# Shaping an antibody against a Streptomyces Big-1 domain protein

The target is a Big-1 domain-containing protein from Streptomyces, possibly a single domain of it. The site spans several beta strands and neighboring loops.

Target sequence: MTYTMEALSGNGQGVERGERFAPLVVRLVSEEDGNPVGGAVVSYFVDDSQGTGTDFHGGSPVRVTSTIDGTATTDVPLVAGDSAGQVTIRVTADSANCTLKLTVR

Starting antibody Fv: VH: QVQLVQSGAEVKKPGSSVKVSCKASGYTFNNSIINWVRQAPGQGLEYLGIIVVIFDFTNYNEKFKGRVTITADKSTSTAYMELSSLRSEDTAVYYCARTSVEDGATWDEDLVWGQGTMVTVSS VL: DVVMTQSPLSLPVTLGQPASISCRSSQSLVQSNGNTALYWFQQRPGQSPRRLIYQASNRASGVPDRFSGSGSGTDFTLKISRVEAEDVGVYYCMQTKTLLLTFGQGTKLEIK

Predicted complex (target, then binder):
């Protein structure tokens, strides 16, 4: 089964240092029939190449299972670090992926 | 099943660099996190860094940041670890190990080790 | 970083007797799907690590049933019911829950 993934909520957020980002939400649909894909494990990786110090509580990746409507929502806080910059969140489920760009101010 | 085959042993002088290869056989290379770990004689395992192949992003142990570079070539299913400014304490067996980007992958397809590459740094 | 702590670090055992190795993690290894990201490896002299136990309690293919793993959350145990000469080596616990693979110090099992 081939999936597509799109970011539904949380992309483009900016927060102050030390603050939490709102939860990140993605949606999986089957390329074959366009139906939502429930029960898939979605992994959120923090690519902090600019060294902001941003990470999830407990470290990345955070993994959540998609609901029957195909959505997956992070359930662990993502906390902005001490240095301003951009953070890329890379999300994958099976071979489907997407990215979210976040800012620490 | 994924197998990891590493390049052969190397003898290096202090101050030089070494580049160790790790060739994966199998269609799962893109779905891999390639970990690099070393083991000095008589010592335990020490983490160097990783590359998440699908995203081509790396994370390094701060101890080695600035001296270690990890890359992957998807076309040859090969990961590389380069360690520069070698010192005698860098003498170790270097291992690549594969984990899946997927959570709880089948028991056959998670955590697989390469055979190791001995790197000796001597004057 | 998730810190993995093994004990004992040295384990002399008489042939045919049981052996037990403990591993503790600094945080829970339970994943979002309910699995536990804890592995046990055996490293025989001169060899690369060999997978023994995956997901805390499941034996890998080809591993004798004298090896068993138990525990959950943060406390884990590897047991060998009757030690054989071929069991000599170093045993490691490792976690894969976080991006960075971390592992215990190793337990050297020897026949006394």
């Amino acid at each position: 089964m081939t999936y597509t993934m799109e970011a539904l909520s949380g992309n483009g957020q900016g927060v102050e240092r030390g603050e939490r980002f709102a939860p990140l939400v993605v949606r999986l649909v089957s390329e074959e029939d366009g139906n939502p894909v429930g029960g898939a494990v979605v992994s959120y990786f923090v690519d902090d190449s600019q060294g902001t110090g941003t990470d999830f509580h407990g470290g990345s990746p955070v993994r959540v299972t998609s609901t029957i409507d195909g959505t997956a929502t992070t359930d662990v806080p993502l906390v902005a670090g001490d240095s301003a910059g951009q953070v890329t969140i890379r999300v994958t489920a099976d071979s489907a992926n997407c990215t979210l760009k976040l800012t620490v101010r | 099943q994924v197998q990891l085959v590493q390049s052969g042993a190397e003898v290096k002088k202090p101050g030089s660099s070494v580049k160790v290869s790790c060739k994966a056989s199998g269609y799962t290379f893109n779905n891999s996190i390639i970990n690099w770990v070393r083991q000095a004689p008589g010592q335990g395992l020490e983490y160097l860094g990783i590359i998440v192949v699908i995203f081509d992003f790396t994370n390094y142990n701060e101890k080695f940041k600035g001296r270690v570079t990890i890359t992957a070539d998807k076309s040859t299913s090969t990961a590389y670890m380069e360690l520069s400014s070698l010192r005698s304490e860098d003498t170790a067996v270097y291992y690549c190990a594969r984990t899946s980007v997927e959570d709880g992958a089948t028991w056959d397809e998670d955590l697989v080790w390469g055979q190791g590459t001995m790197v000796t740094v001597s004057s | 970083d998730v810190v993995m702590t093994q004990s004992p670090l040295s384990l002399p055992v008489t042939l045919g007797q049981p052996a037990s190795i403990s591993c503790r993690s600094s945080q829970s290894l339970v994943q979002s799907n309910g699995n536990t990201a804890l592995y046990w490896f055996q490293q025989r002299p001169g060899q690369s690590p060999r997978r023994l136990i995956y997901q805390a309690s499941n034996r890998a293919s080809g591993v004798p049933d004298r090896f068993s793993g138990s525990g959950s959350g943060t406390d884990f145990t590897l047991k060998i019911s009757r030690v054989e000469a071929e069991d000599v080596g170093v045993y490691y616990c490792m976690q894969t829950k976080t991006l960075l693979l971390t592992f215990g110090q190793g337990t050297k099992l020897e026949i006394k």

All structures and binding effects described here are computed predictions, not measurements. Numbering is sequential along each chain and follows no antibody scheme. Antibody residues are labeled heavy-chain or light-chain; unlabeled residues belong to the target. Each design modifies the current lead, initially the starting Fv.

## 1. Heavy-chain F55S and F57V, light-chain K97L

Heavy-chain Phe55 and Phe57 cover a patch including Phe45, Arg90 and Thr92, while light-chain Lys97 grazes Pro61 and Arg63. The calculation strongly disfavors these substitutions. No reliable pose emerges, plausibly because two large rings are lost.

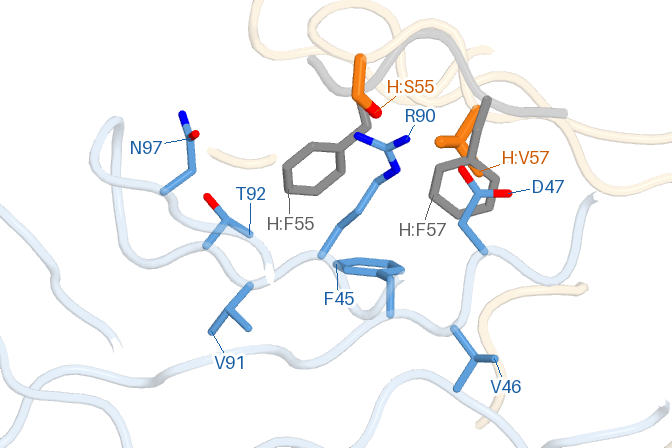
Heavy-chain F55S and F57V overlaid on the earlier pose near Phe45 and Arg90, with old side chains gray, new ones orange and target residues blue. Only one of the repeated predictions is pictured each time, with dashes for its possible hydrogen bonds; a bond that most other predictions lack is treated as absent in the text.

## 2. Heavy-chain F55T and V101W

Both original residues contact Phe45, and the heavy-chain Val101 backbone hydrogen-bonds to Arg63. The result is a large predicted loss. The antibody cannot be placed with confidence; lost ring packing or crowding by tryptophan could be responsible.

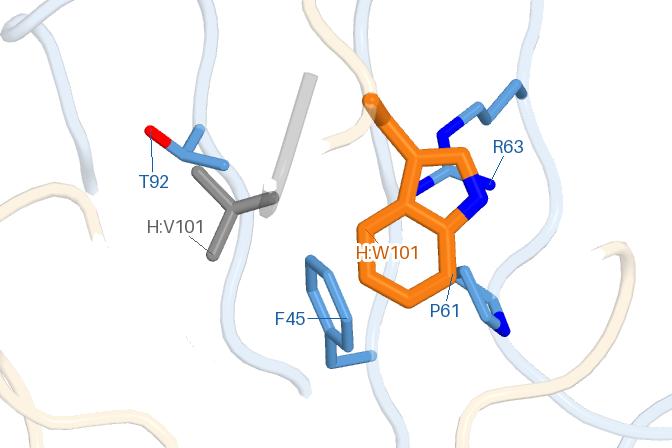
Heavy-chain V101W overlaid on the earlier pose near Phe45 and Arg63.

## 3. Heavy-chain E102D, light-chain N33D and A37Y

Heavy-chain Glu102 hydrogen-bonds to the Asp94 backbone; neither light-chain residue has a steady contact. This combination is predicted to improve binding and becomes the current lead.

Heavy-chain Asp102 keeps that bond, although its charge lies close to that of Asp94. Light-chain Asp33 and Tyr37 both rest against Arg63, the former adding a backbone hydrogen bond and contact with Val41. Surrounding the arginine with acidic and aromatic groups may outweigh contacts lost elsewhere, but individual contributions are unresolved.

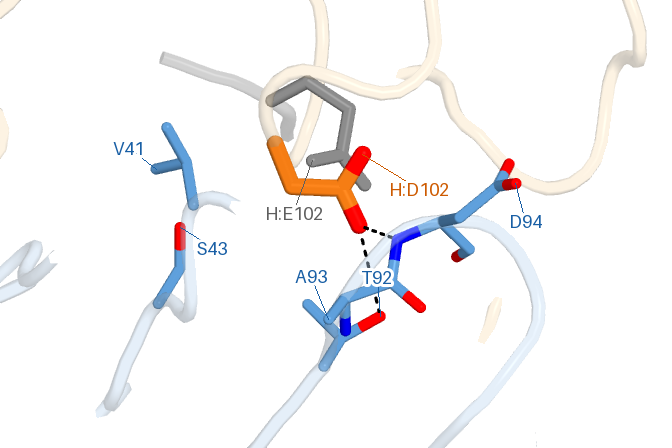
Heavy-chain E102D beside Ala93 and Asp94.

## 4. Light-chain Q27G, D33Y and K97D

Light-chain Gln27 hydrogen-bonds to Gly58, while light-chain Asp33 and Lys97 bond to Arg63 through their backbones. Binding is predicted to be severely impaired. Light-chain Tyr33 lies against Arg63 and Val64, but those three bonds vanish, as do those of light-chain Gln31. Bulk apparently cannot replace this polar network.

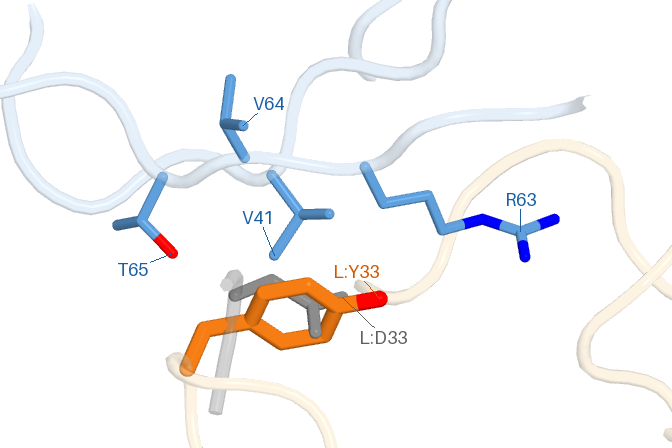
Light-chain D33Y beside Arg63 and Val64.

## 5. Light-chain Q31K

Light-chain Gln31 hydrogen-bonds to the backbones of Pro61 and Arg63. This single substitution brings a large predicted loss. Lysine retains only the Pro61 bond, the pose shifts, and heavy-chain Asp102 releases Asp94. An amide both donates and accepts hydrogen bonds; lysine's amine only donates and may also repel Arg63.

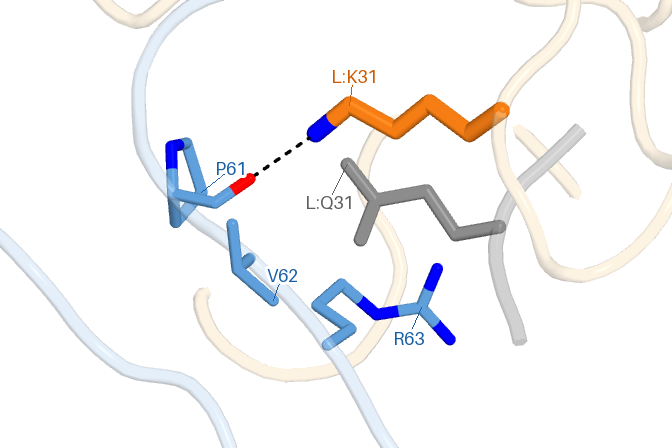
Light-chain Q31K beside Pro61, Val62 and Arg63.

## 6. Heavy-chain F57N and D102R, light-chain S32Y

Heavy-chain Phe57 contacts Phe45 and Asp47, heavy-chain Asp102 bonds to Asp94, and light-chain Ser32 engages Val64 and Asp75. The design is heavily disfavored by the calculation. Without a trustworthy pose, the cause remains unclear, though three contact regions change at once.

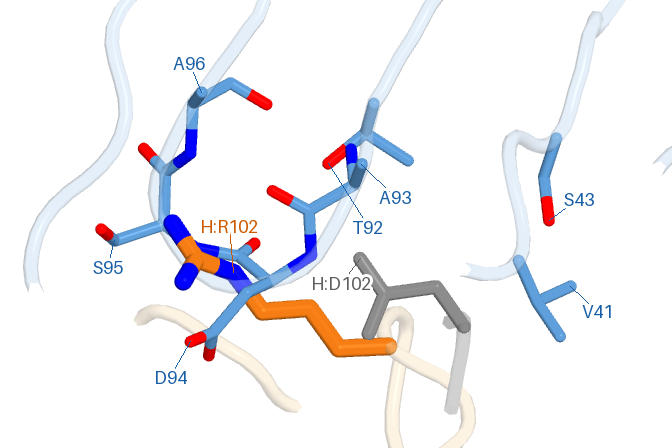
Heavy-chain D102R overlaid on the earlier pose near Asp94.

## 7. Heavy-chain V101S, light-chain L99F

Heavy-chain Val101 contacts Phe45 and Thr92; light-chain Leu99 contacts Phe45 and Pro61 and bonds to the Ser60 backbone. Predicted binding is essentially unchanged, so the current lead stays. The serine loses packing, while the phenylalanine preserves leucine's contacts and also leans on Ser60. Heavy-chain Asn31 gains a bond to Asp94, and these effects may cancel.

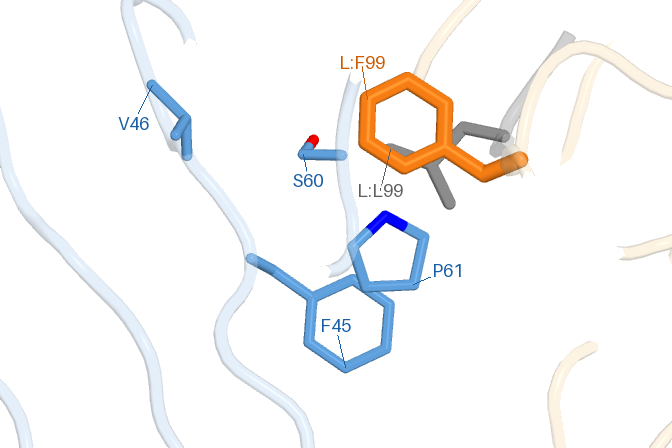
Light-chain L99F beside Phe45, Ser60 and Pro61.

## 8. Heavy-chain N31P and F55L, light-chain N35D

Heavy-chain Phe55 rests on Arg90, Thr92 and Asn97. Heavy-chain Asn31 has no steady contact, and light-chain Asn35 brushes Val41. A large predicted loss follows. Leucine keeps the ring's partners and adds Phe45, while light-chain Asp33 loses Val41. These contacts explain little; proline might strain its loop.

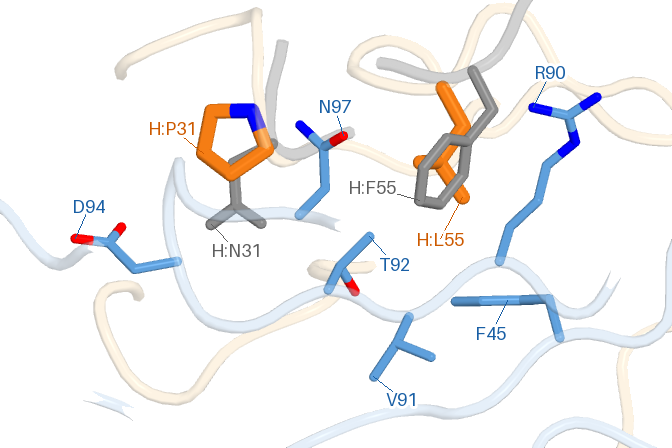
Heavy-chain F55L and N31P with Arg90, Thr92 and Asp94.

## 9. Light-chain V30L

Light-chain Val30 makes no lasting target contact. The calculation is indifferent to the substitution, which is not retained. Leucine also stays clear of the target, consistent with a conservative change outside the interface.

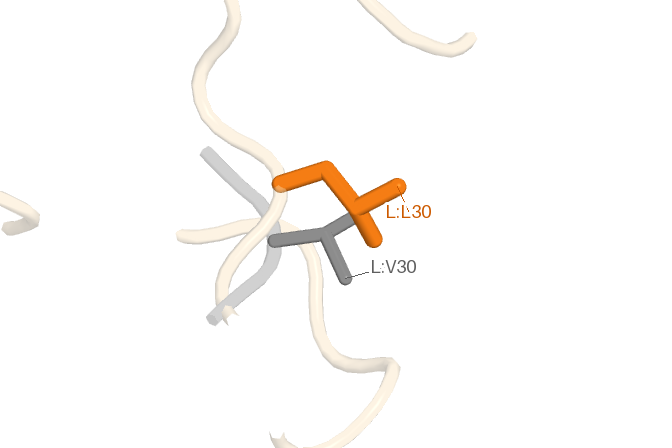
Light-chain V30L, with no target residue close enough to show.

## 10. Heavy-chain F55Q, light-chain S32K

Heavy-chain Phe55 covers Arg90, Thr92 and Asn97, and light-chain Ser32 hydrogen-bonds to Asp75. The pair is predicted to impair binding greatly. Glutamine bonds to Arg90 and Val91, and lysine forms a salt bridge with Asp75, yet light-chain Gln27 and Gln31 each lose a bond. New polar contacts may not repay the cost of shedding water.

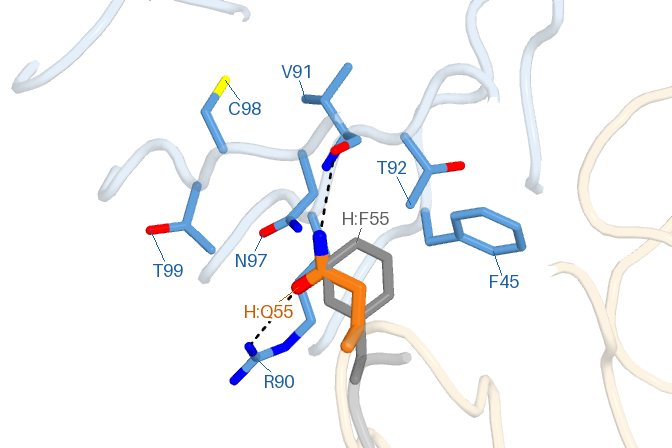
Heavy-chain F55Q beside Arg90, Val91 and Asn97.

## 11. Heavy-chain I54Y and F57Y

Heavy-chain Ile54 skims Thr92, Ser95 and Asn97; heavy-chain Phe57 contacts Phe45 and Asp47. The predicted loss is large. Heavy-chain Tyr54 bonds to Ser95 and Asn97, but heavy-chain Tyr57 no longer packs against Phe45. That aromatic contact may matter more than the added bonds.

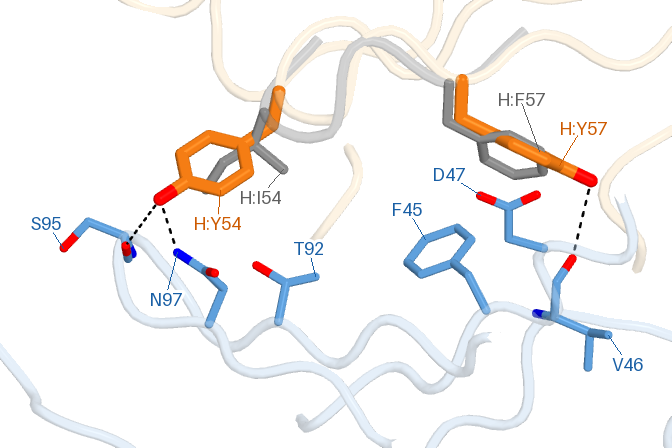
Heavy-chain I54Y and F57Y with Phe45, Asp47 and Asn97.

## 12. Heavy-chain D103G and T106N

Heavy-chain Asp103 sits against Val41, while heavy-chain Thr106 has no steady partner. The calculation favors this design, making it the current lead. Glycine only grazes Arg63, and asparagine stays off the target. Arg63 regains its bond to the heavy-chain Val101 backbone and loses two light-chain bonds. Glycine's flexibility might let the loop settle, but neither substitution is tested alone.

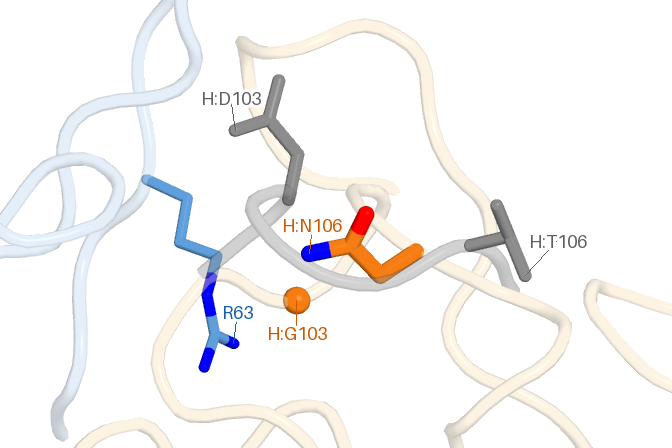
Heavy-chain D103G and T106N with Arg63, the old binder overlaid on the new pose.

## 13. Heavy-chain N31K, F55R and F57K

Heavy-chain Asn31 lacks steady contacts, whereas the two rings span the patch around Phe45 and Thr92. The outcome is a steep predicted loss. The antibody adopts a different pose, with heavy-chain Arg55 and Lys57 meeting His57 and Gly58. Flexible, charged side chains probably suit the original patch poorly.

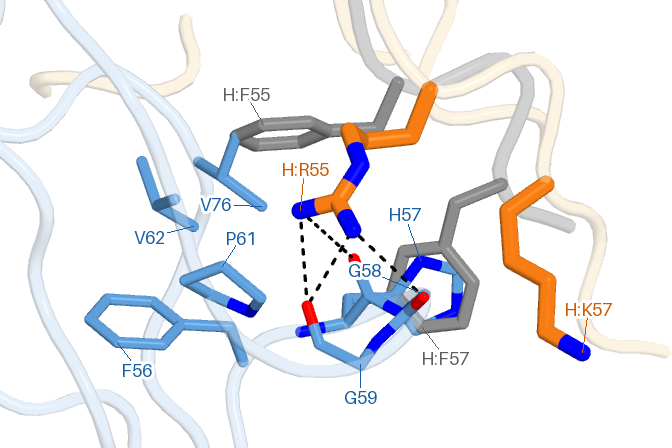
Heavy-chain F55R and F57K near His57 and Gly58, the old binder overlaid on the new pose.

## 14. Heavy-chain G103T, light-chain D33N and L100R

Heavy-chain Gly103 brushes Arg63, light-chain Asp33 engages Val41, Arg63 and Val64, and light-chain Leu100 has no steady contact. Predicted binding hardly moves, and the current lead stands. Threonine and asparagine make only glancing contact, and arginine makes nothing lasting. Two restored light-chain backbone bonds to Arg63 may offset lost contacts.

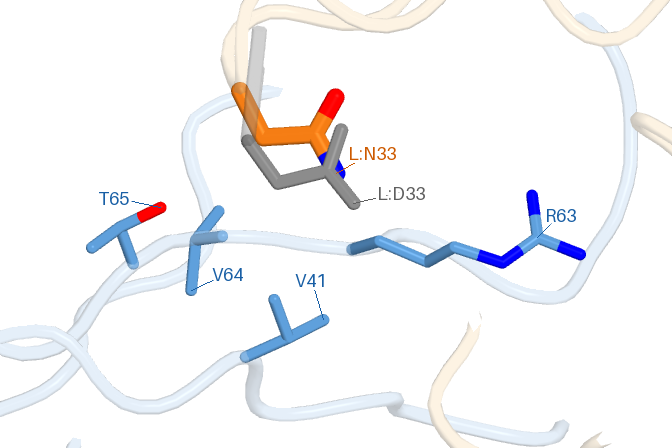
Light-chain D33N beside Val41 and Arg63.

## 15. Light-chain L100R

Light-chain Leu100, which lacks a steady target partner, now changes alone. This yields a predicted gain and a new current lead. Arginine has no steady partner either, so contacts do not explain the result. The comparison suggests that the other two substitutions in design 14 together mask its benefit.

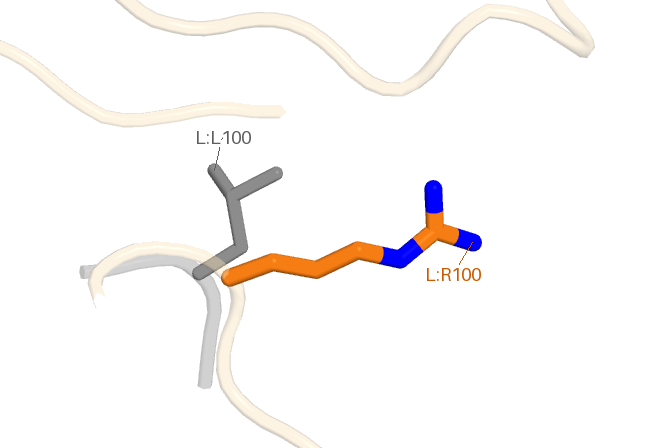
Light-chain L100R, with no target residue near enough to draw.

## 16. Heavy-chain I33Y and D102Y

Heavy-chain Ile33 contacts Phe45, and heavy-chain Asp102 bonds to the Asp94 backbone. The substitutions are strongly disfavored by the calculation. Heavy-chain Tyr33 still meets Phe45, but heavy-chain Tyr102 disengages, and heavy-chain Val101 loses Phe45 and Arg63. The larger rings may displace that loop.

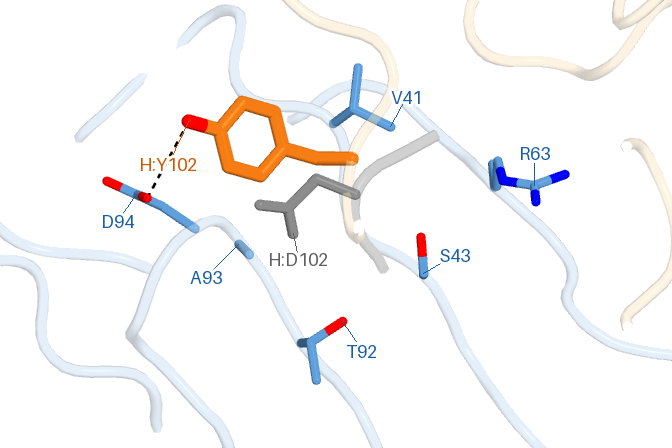
Heavy-chain D102Y with Arg63, Thr92 and Asp94.

## The final design and what the target wants

Design 15 is the overall best, with a confidently modeled interface and a large predicted gain over the start. It carries heavy-chain E102D, D103G and T106N with light-chain N33D, A37Y and L100R.

Final sequence: VH: QVQLVQSGAEVKKPGSSVKVSCKASGYTFNNSIINWVRQAPGQGLEYLGIIVVIFDFTNYNEKFKGRVTITADKSTSTAYMELSSLRSEDTAVYYCARTSVDGGANWDEDLVWGQGTMVTVSS VL: DVVMTQSPLSLPVTLGQPASISCRSSQSLVQSDGNTYLYWFQQRPGQSPRRLIYQASNRASGVPDRFSGSGSGTDFTLKISRVEAEDVGVYYCMQTKTLRLTFGQGTKLEIK

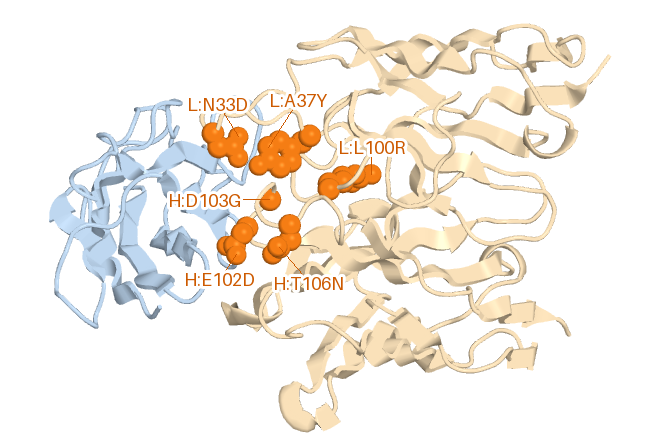
The final complex, with the target pale blue, the binder pale orange and side chains that differ from the start as orange spheres.

The predictions favor hydrophobic side chains around Phe45, supplied by heavy-chain Ile33, Val52, Phe57 and Val101 and light-chain Leu99, with some latitude at the last two. Heavy-chain Phe55 extends this cover across Arg90, Thr92 and Asn97. Every design replacing either phenylalanine fares far worse, although none isolates the substitution.

Around Arg63, the predictions favor compact hydrogen-bonding residues, namely light-chain Gln31, Ser32 and Asp33, beside the aromatic light-chain Tyr37. Evidence is most direct for the glutamine. Light-chain Gln27 and heavy-chain Asp102 add bonds to the target backbone at Gly58 and Asp94. Light-chain Arg100 and the heavy-chain Gly103 and Asn106 pair are favored despite little or no contact.

The calculations argue against small or polar replacements for the two rings, lysine at light-chain position 31, and combinations placing bulky residues at heavy-chain position 102 or light-chain positions 32 and 33. They favor preserving aromatic packing and backbone hydrogen bonds over adding polar contacts at their expense.